# A Minibinder Against a Bacterial Toxin 50 Domain-Containing Protein

A phenylalanine set in a loop between acidic neighbours distinguished this site on a Bacterial toxin 50 domain-containing protein.

Target sequence: MGNYTGGTAVNRQVSGDEIFYKYHGKDNRLGKTHNYVTQKQYTSEVELRNDLAILDEWGIEIDRVTTFRPPKGTWVSEGTAAKQVGDFTDEFRPGGGYQGLLDINNLPKSSWIRTDKLPEGFKQ

Starting 68-residue minibinder: METKKEKFLREMREVLAKIKDPKVRAKLVSYLARFEGQVAANPEAADRRVKRLNKPFQKFLAKNGLDQ

Here is the predicted structure of the unmutated complex.
């Protein structure tokens, strides 16, 4: 809730033709209870972190992206990522990118399209 | 031999001992506690995370006049 602009998200059911992306690292478990996804494809880590307000001080490695196509009727809680100010470094990231919350662990295997390693140029 | 996570913990604790301002000290206590939790959950991943976590730590040191 506090991770969305304005503190609210809209709950809706997907059409079955919608694609979602999860940017993550090798060490992050996919399918944890609160898995945030986006619908935007990013070309750089800075772009991604700014848009989704993912702070460096959280220690999250981002080196891959998993693509999902959930079946028609799957619930998503969606909105835009709220800004974040880091408690440790006062790091600021504005947010404003698309943010959805999917229950990845309950998606059928067919919804898991692929996982791609991000190119080396992404980390610029 | 000391692992990357053990070295990073030691370094943060050494700095923590030098901080007199309770607000500044509380920030490092919280950051250290978060890393300790990551070590407990996945020690090998914690070693790999040190590089990414050191950058915010160095920024913290510089901001508070604790760098060399």
């Amino acid at each position: 809730m506090g991770n969305y602009t304005g503190g609210t998200a809209v709950n809706r059911q997907v059409s079955g033709d919608e694609i979602f992306y999860k940017y993550h690292g090798k060490d992050n478990r996919l399918g944890k209870t609160h898995n945030y996804v986006t619908q935007k494809q990013y070309t750089s880590e800075v772009e991604l972190r700014n848009d989704l307000a993912i702070l460096d001080e959280w220690g999250i490695e981002i080196d891959r992206v998993t693509t999902f196509r959930p079946p028609k009727g799957t619930w998503v809680s969606e909105g835009t990522a709220a800004k974040q100010v880091g408690d440790f470094t006062d790091e600021f990231r504005p947010g404003g990118g698309y943010q959805g919350l999917l229950d990845i662990n309950n998606l059928p295997k067919s919804s898991w399209i692929r996982t791609d390693k991000l190119p080396e140029g992404f980390k610029q | 031999m000391e692992t990357k996570k053990e070295k990073f913990l030691r370094e943060m604790r050494e700095v923590l001992a030098k901080i007199k301002d309770p607000k500044v000290r509380a920030k490092l206590v919280s950051y250290l506690a978060r890393f300790e939790g990551q070590v407990a959950a996945n020690p090998e991943a914690a070693d790999r995370r040190v590089k990414r976590l050191n950058k915010p730590f160095q920024k913290f040191l510089a901001k508070n006049g604790l760098d060399q």

All structures were modelled, and every statement about binding is a computed prediction, not a measurement.

That phenylalanine, target F88, met binder L28 and Y31 from helix 2 and P56 and F60 from helix 3. Binder L53 lay against target G59, while binder R48, R52 and K63 formed salt bridges with target D27, E45 and D90, respectively. Each trial mutated the current lead, the best design up to that point.

## Trial 1: Y31K, R52W, L53T

Together, Y31K, R52W and L53T sharply decreased predicted affinity. No reliable pose emerged. Removing the ring that covered target E57 and F88 may have hurt, but the mutations were not separated.

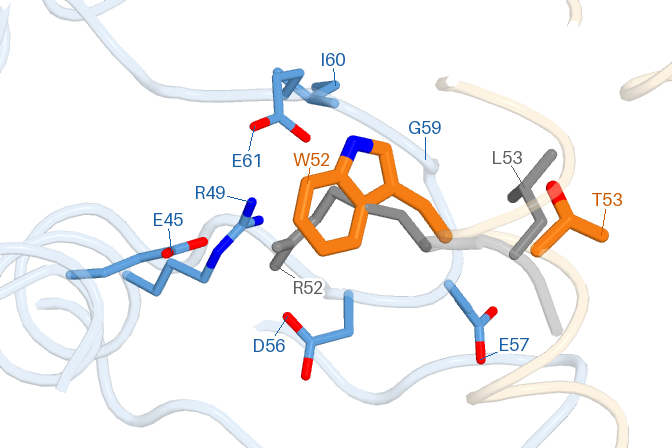
R52W and L53T on the earlier pose near target E45, G59 and E61, with old side chains gray, new ones orange and target residues blue. Dashes in these pictures mark polar contacts in a single prediction; only those that persist from model to model count as bonds in the text.

## Trial 2: R49K

R49K left predicted affinity essentially unchanged. This helix 3 arginine had only grazed target N28 and G59, and lysine kept the charge while brushing G59. The starting design remained the current lead.

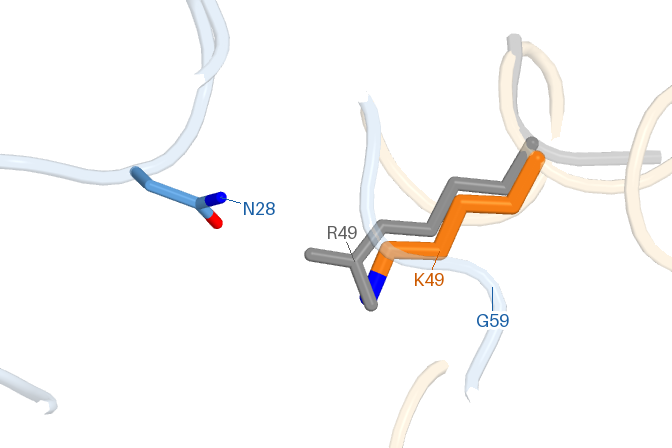
Binder R49K beside target N28 and G59.

## Trial 3: L28F, Y31N, R48K

The L28F, Y31N and R48K variant greatly underperformed in silico. It altered two partners of target F88 and the residue paired with target D27, but without a dependable pose the cause stayed unresolved.

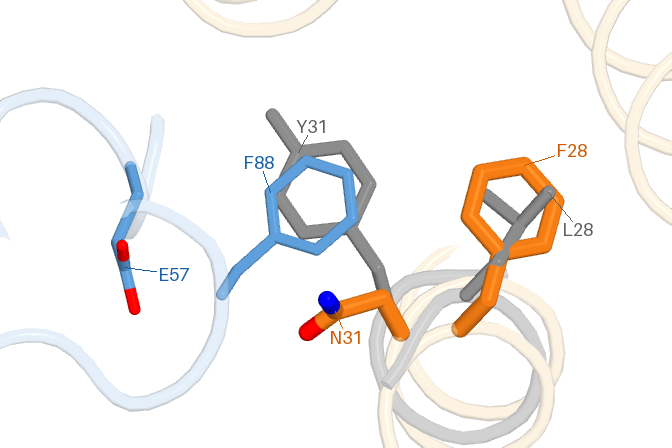
Y31N and L28F on the earlier pose, with target E57 and F88.

## Trial 4: K27H, L53F, F60V

Combining K27H, L53F and F60V was predicted to weaken binding severely. The binder could not be placed with confidence. K27 had been peripheral, whereas L53 had touched target G59 and F60 target F88.

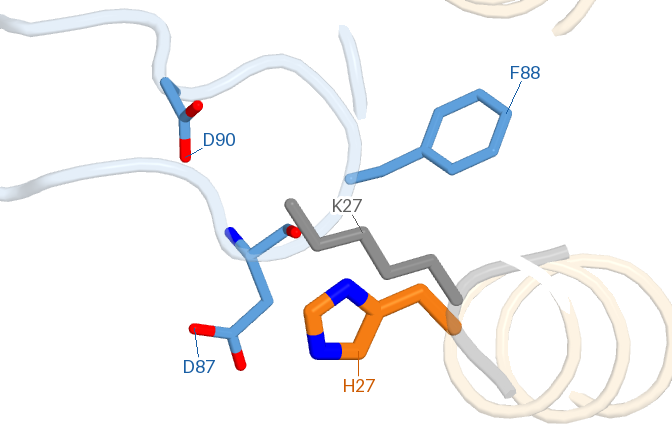
K27H on the earlier pose, near target D87, F88 and D90.

## Trial 5: L32I, R49K, R52V

With L32I, R49K and R52V, predicted affinity increased greatly, and all three were carried forward. R52 had paired with target E45 but also sat near the like charge of target R49. Valine instead rested on target G59 and E61, plausibly relieving repulsion.

Binder K49 and R34 gained hydrogen bonds to the backbone of target G59 and E57, respectively, and binder K55 paired with target D56. I32 made no lasting target contact. Since R49K alone had been neutral, the gain probably required at least one of its companions.

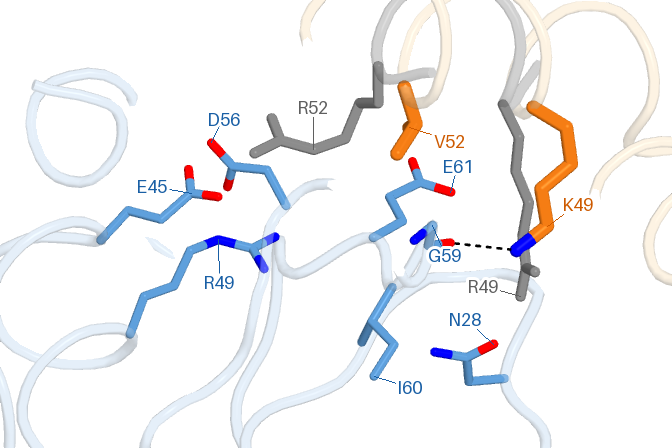
R52V and R49K amid target E45, R49, G59 and E61.

## Trial 6: L28V

L28V underperformed the new current lead in silico. The shorter side chain scarcely reached target F88, which also lost binder P56. New contacts from binder K27 and F57 apparently did not compensate.

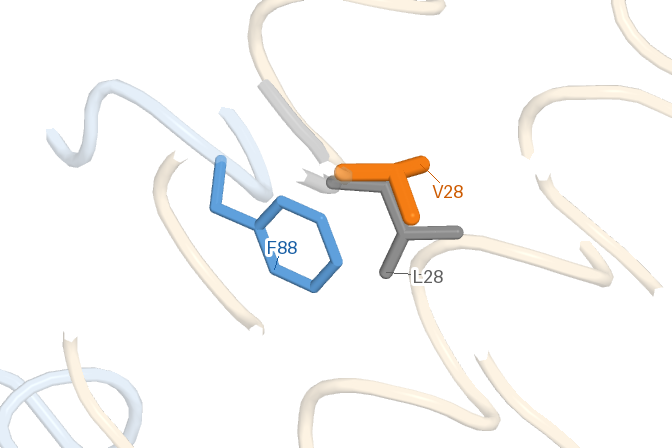
L28V facing target F88.

## Trial 7: P56F

Predicted affinity decreased steeply with P56F. The helix 3 phenylalanine still met target D56 and E57 but exchanged F88 for T89. Binder R34 lost its backbone hydrogen bond and V52 its packing, suggesting that the bulkier ring disturbed a close fit.

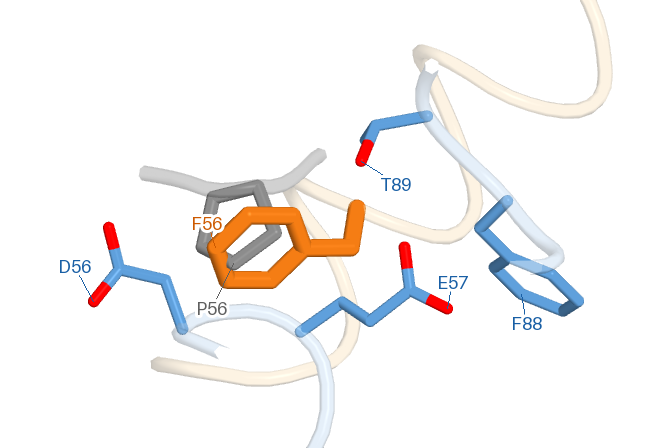
P56F with target D56, E57, F88 and T89.

## Trial 8: Y31S, A41E, K49F

Y31S, A41E and K49F were jointly predicted to weaken binding greatly. The pose shifted, with S31 hydrogen bonding to target D87 and E41 to target T33. These gains seemingly could not replace the tyrosine's packing against target E57 and the lost backbone bonds to E57 and G59.

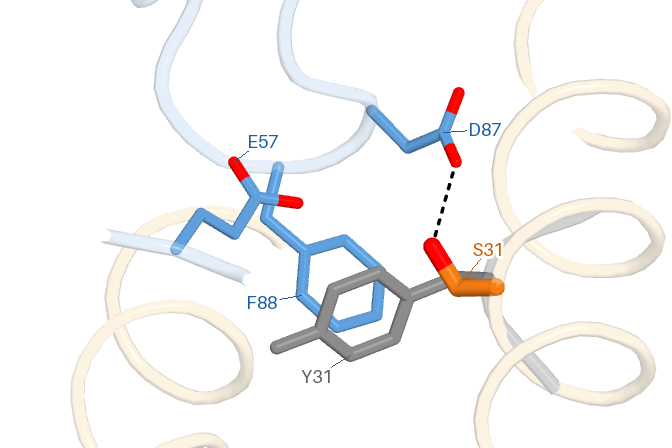
Y31S near target E57, D87 and F88, with the old binder laid onto the new pose.

## Trial 9: L28Y

On its own, L28Y underperformed by a wide margin in silico. Tyrosine may have crowded the space leucine occupied beside target F88, though no trustworthy pose was available to confirm this.

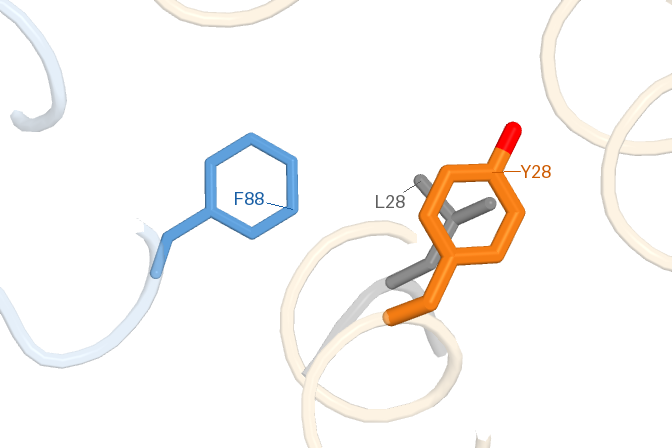
L28Y beside target F88.

## Trial 10: L28F, R34K, K59M

L28F, R34K and K59M brought a large decrease in predicted affinity. The original residues had engaged target F88, the E57–W58 pair and T89, respectively. The variant's placement was uncertain, and no single mutation could be blamed.

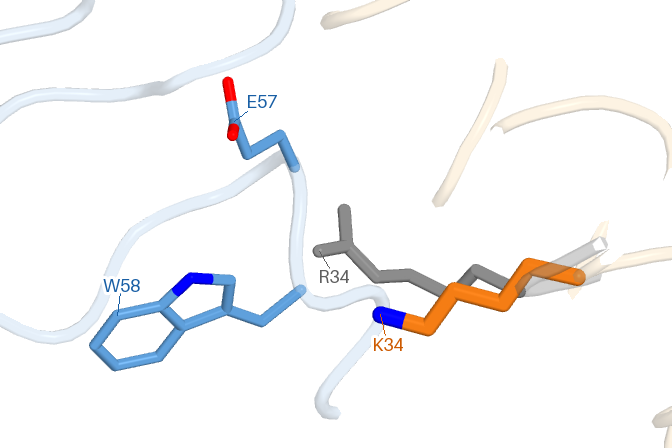
R34K with target E57 and W58.

## Trial 11: R48M

R48M was predicted to weaken binding. Methionine touched target D27 and E61 but could not form arginine's salt bridges with them. Those attractions apparently outweighed any repulsion from target K26, even though binder K49 now paired with D27.

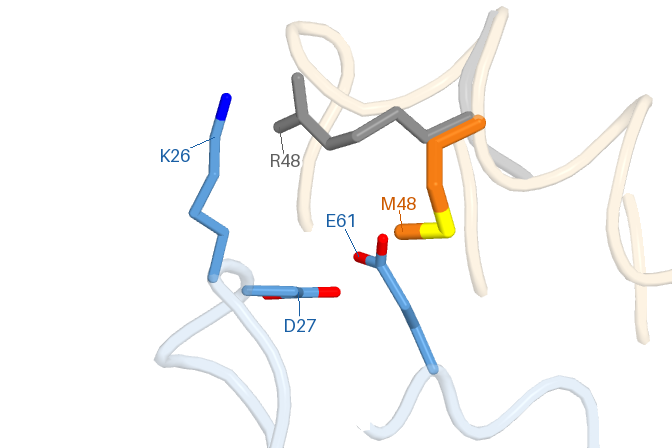
R48M among target K26, D27 and E61.

## Trial 12: F60M

F60M decreased predicted affinity substantially. Methionine still lay against target F88, so the contacts alone did not explain the drop. A rigid aromatic ring may suit that partner better than a flexible chain.

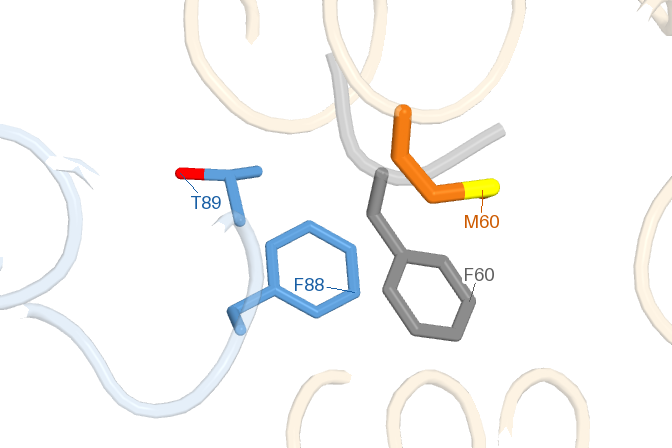
F60M near target F88 and T89.

## Trial 13: L53F

L53F outperformed the current lead in silico and was kept. Like leucine, the ring covered target G59, where the absence of a side chain probably let a flat surface approach the backbone. Binder Q38 also settled against G59, K49 paired with target E61, and K63 reached target T89, although salt bridges from R48 to target D27 and K55 to target D56 disappeared. In trial 4, its companions or the earlier background had presumably masked this benefit.

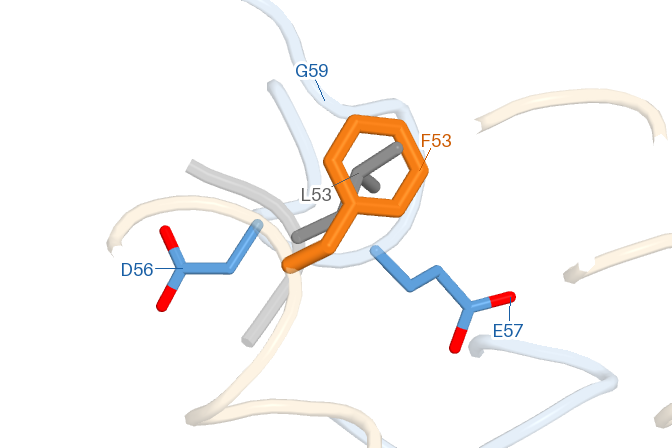
L53F with target D56, E57 and G59.

## Trial 14: K63L

K63L made no appreciable difference to predicted affinity and was not retained. Leucine kept contact with target T89 but gave up the salt bridge to D90 and the backbone bond to D87. Binder K55 regained target D56, perhaps offsetting the loss.

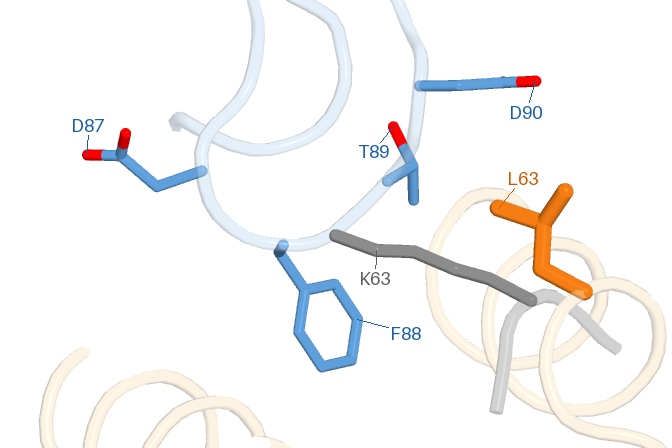
K63L alongside target D87, T89 and D90.

## Trial 15: Q38V, K49A, V52I

Predicted affinity decreased with Q38V, K49A and V52I. I52 preserved valine's contacts, but V38 traded target W58 and G59 for L30. A49 lost the salt bridges to target D27 and E61 and the backbone bond to G59. These polar losses were a likely, though unisolated, cause.

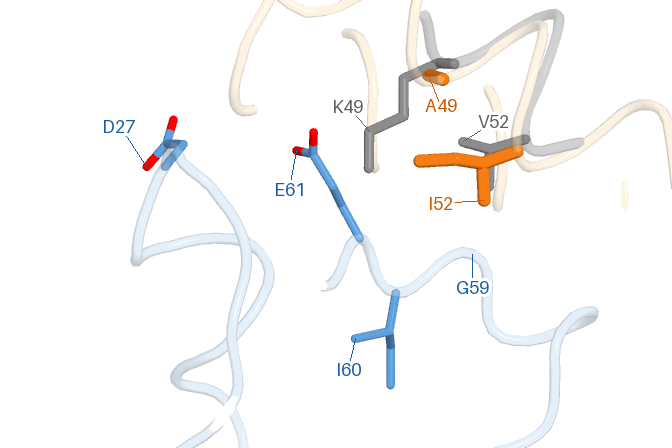
V52I and K49A near target D27, G59 and E61.

## Trial 16: L28Y, K49N, F57K

The combination of L28Y, K49N and F57K underperformed in silico. Short, neutral N49 lacked lysine's bonds, while K57 stayed marginal to target F88. Y28 did rest against F88 here, so tyrosine could be accommodated in some backgrounds.

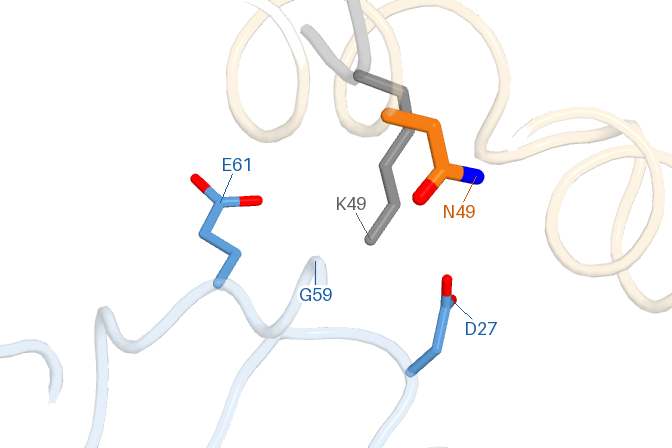
K49N with target D27, G59 and E61.

## Trial 17: F53Q

F53Q was predicted to weaken binding drastically. Glutamine still touched target G59, but binder Y31 lost target E57, Q38 lost G59, and K27 lost its bond to target D87. A flexible polar chain seemed a poor substitute for a broad nonpolar face.

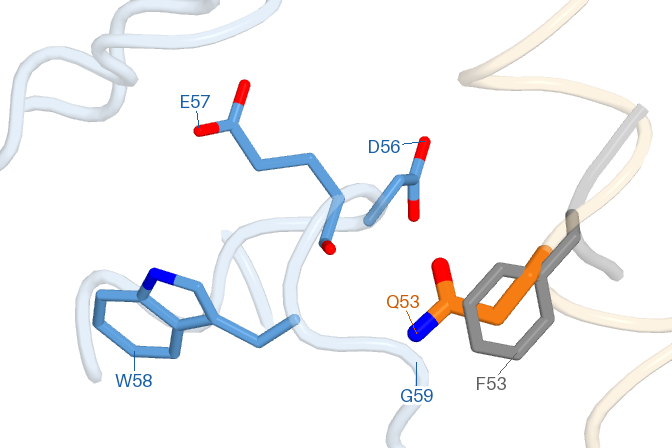
F53Q beside target E57, W58 and G59.

## Trial 18: Q38I

Q38I decreased predicted affinity. The helix 2 glutamine had hydrogen bonded to the backbone of target W58 and touched G59. Isoleucine, lacking an amide, held no stable contact, and binder R48 and K49 both lost their salt bridges to target E61.

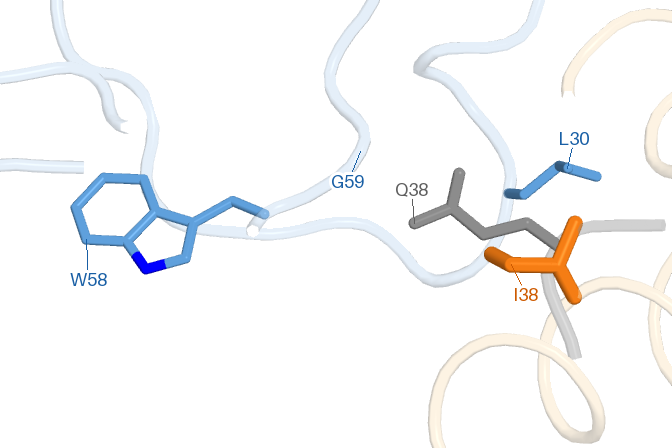
Q38I near target L30, W58 and G59.

## The design with L32I, R49K, R52V and L53F

The best design came from trial 13. It far outperformed the start in silico and had a confidently modelled interface.

Final sequence: METKKEKFLREMREVLAKIKDPKVRAKLVSYIARFEGQVAANPEAADRKVKVFNKPFQKFLAKNGLDQ

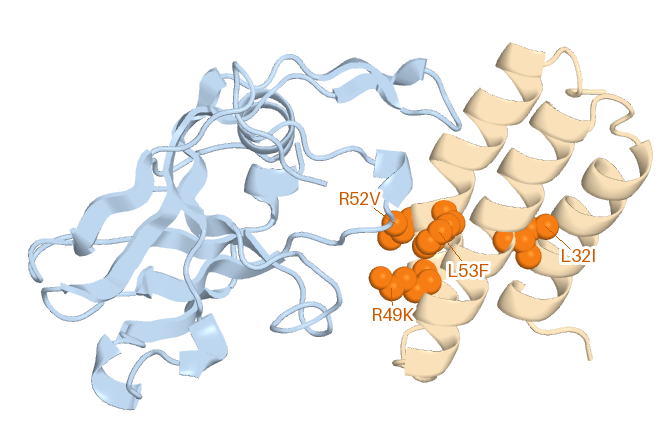
The final complex, with the target pale blue, the binder pale orange and side chains differing from the start as orange spheres.

## What the predictions favored

Around target F88, the predictions favored well-sized hydrophobic partners: leucine at binder position 28 and phenylalanine at 60. Y31 probably mattered too, although it was never mutated alone. Along the target stretch from D56 to E61, they favored an aromatic ring at binder position 53, compact proline at 56 and, less certainly, a small nonpolar residue at 52.

The preferred polar contacts came from positive side chains at binder positions 48 and 49, facing target D27 and E61, and from R34 and Q38, which reached the target backbone. The charge at binder position 63 appeared dispensable.

The predictions argued against shrinking or enlarging L28, adding bulk at 56, replacing the rings at 53 or 60 with flexible chains, and stripping the polar groups from 38, 48 or 49.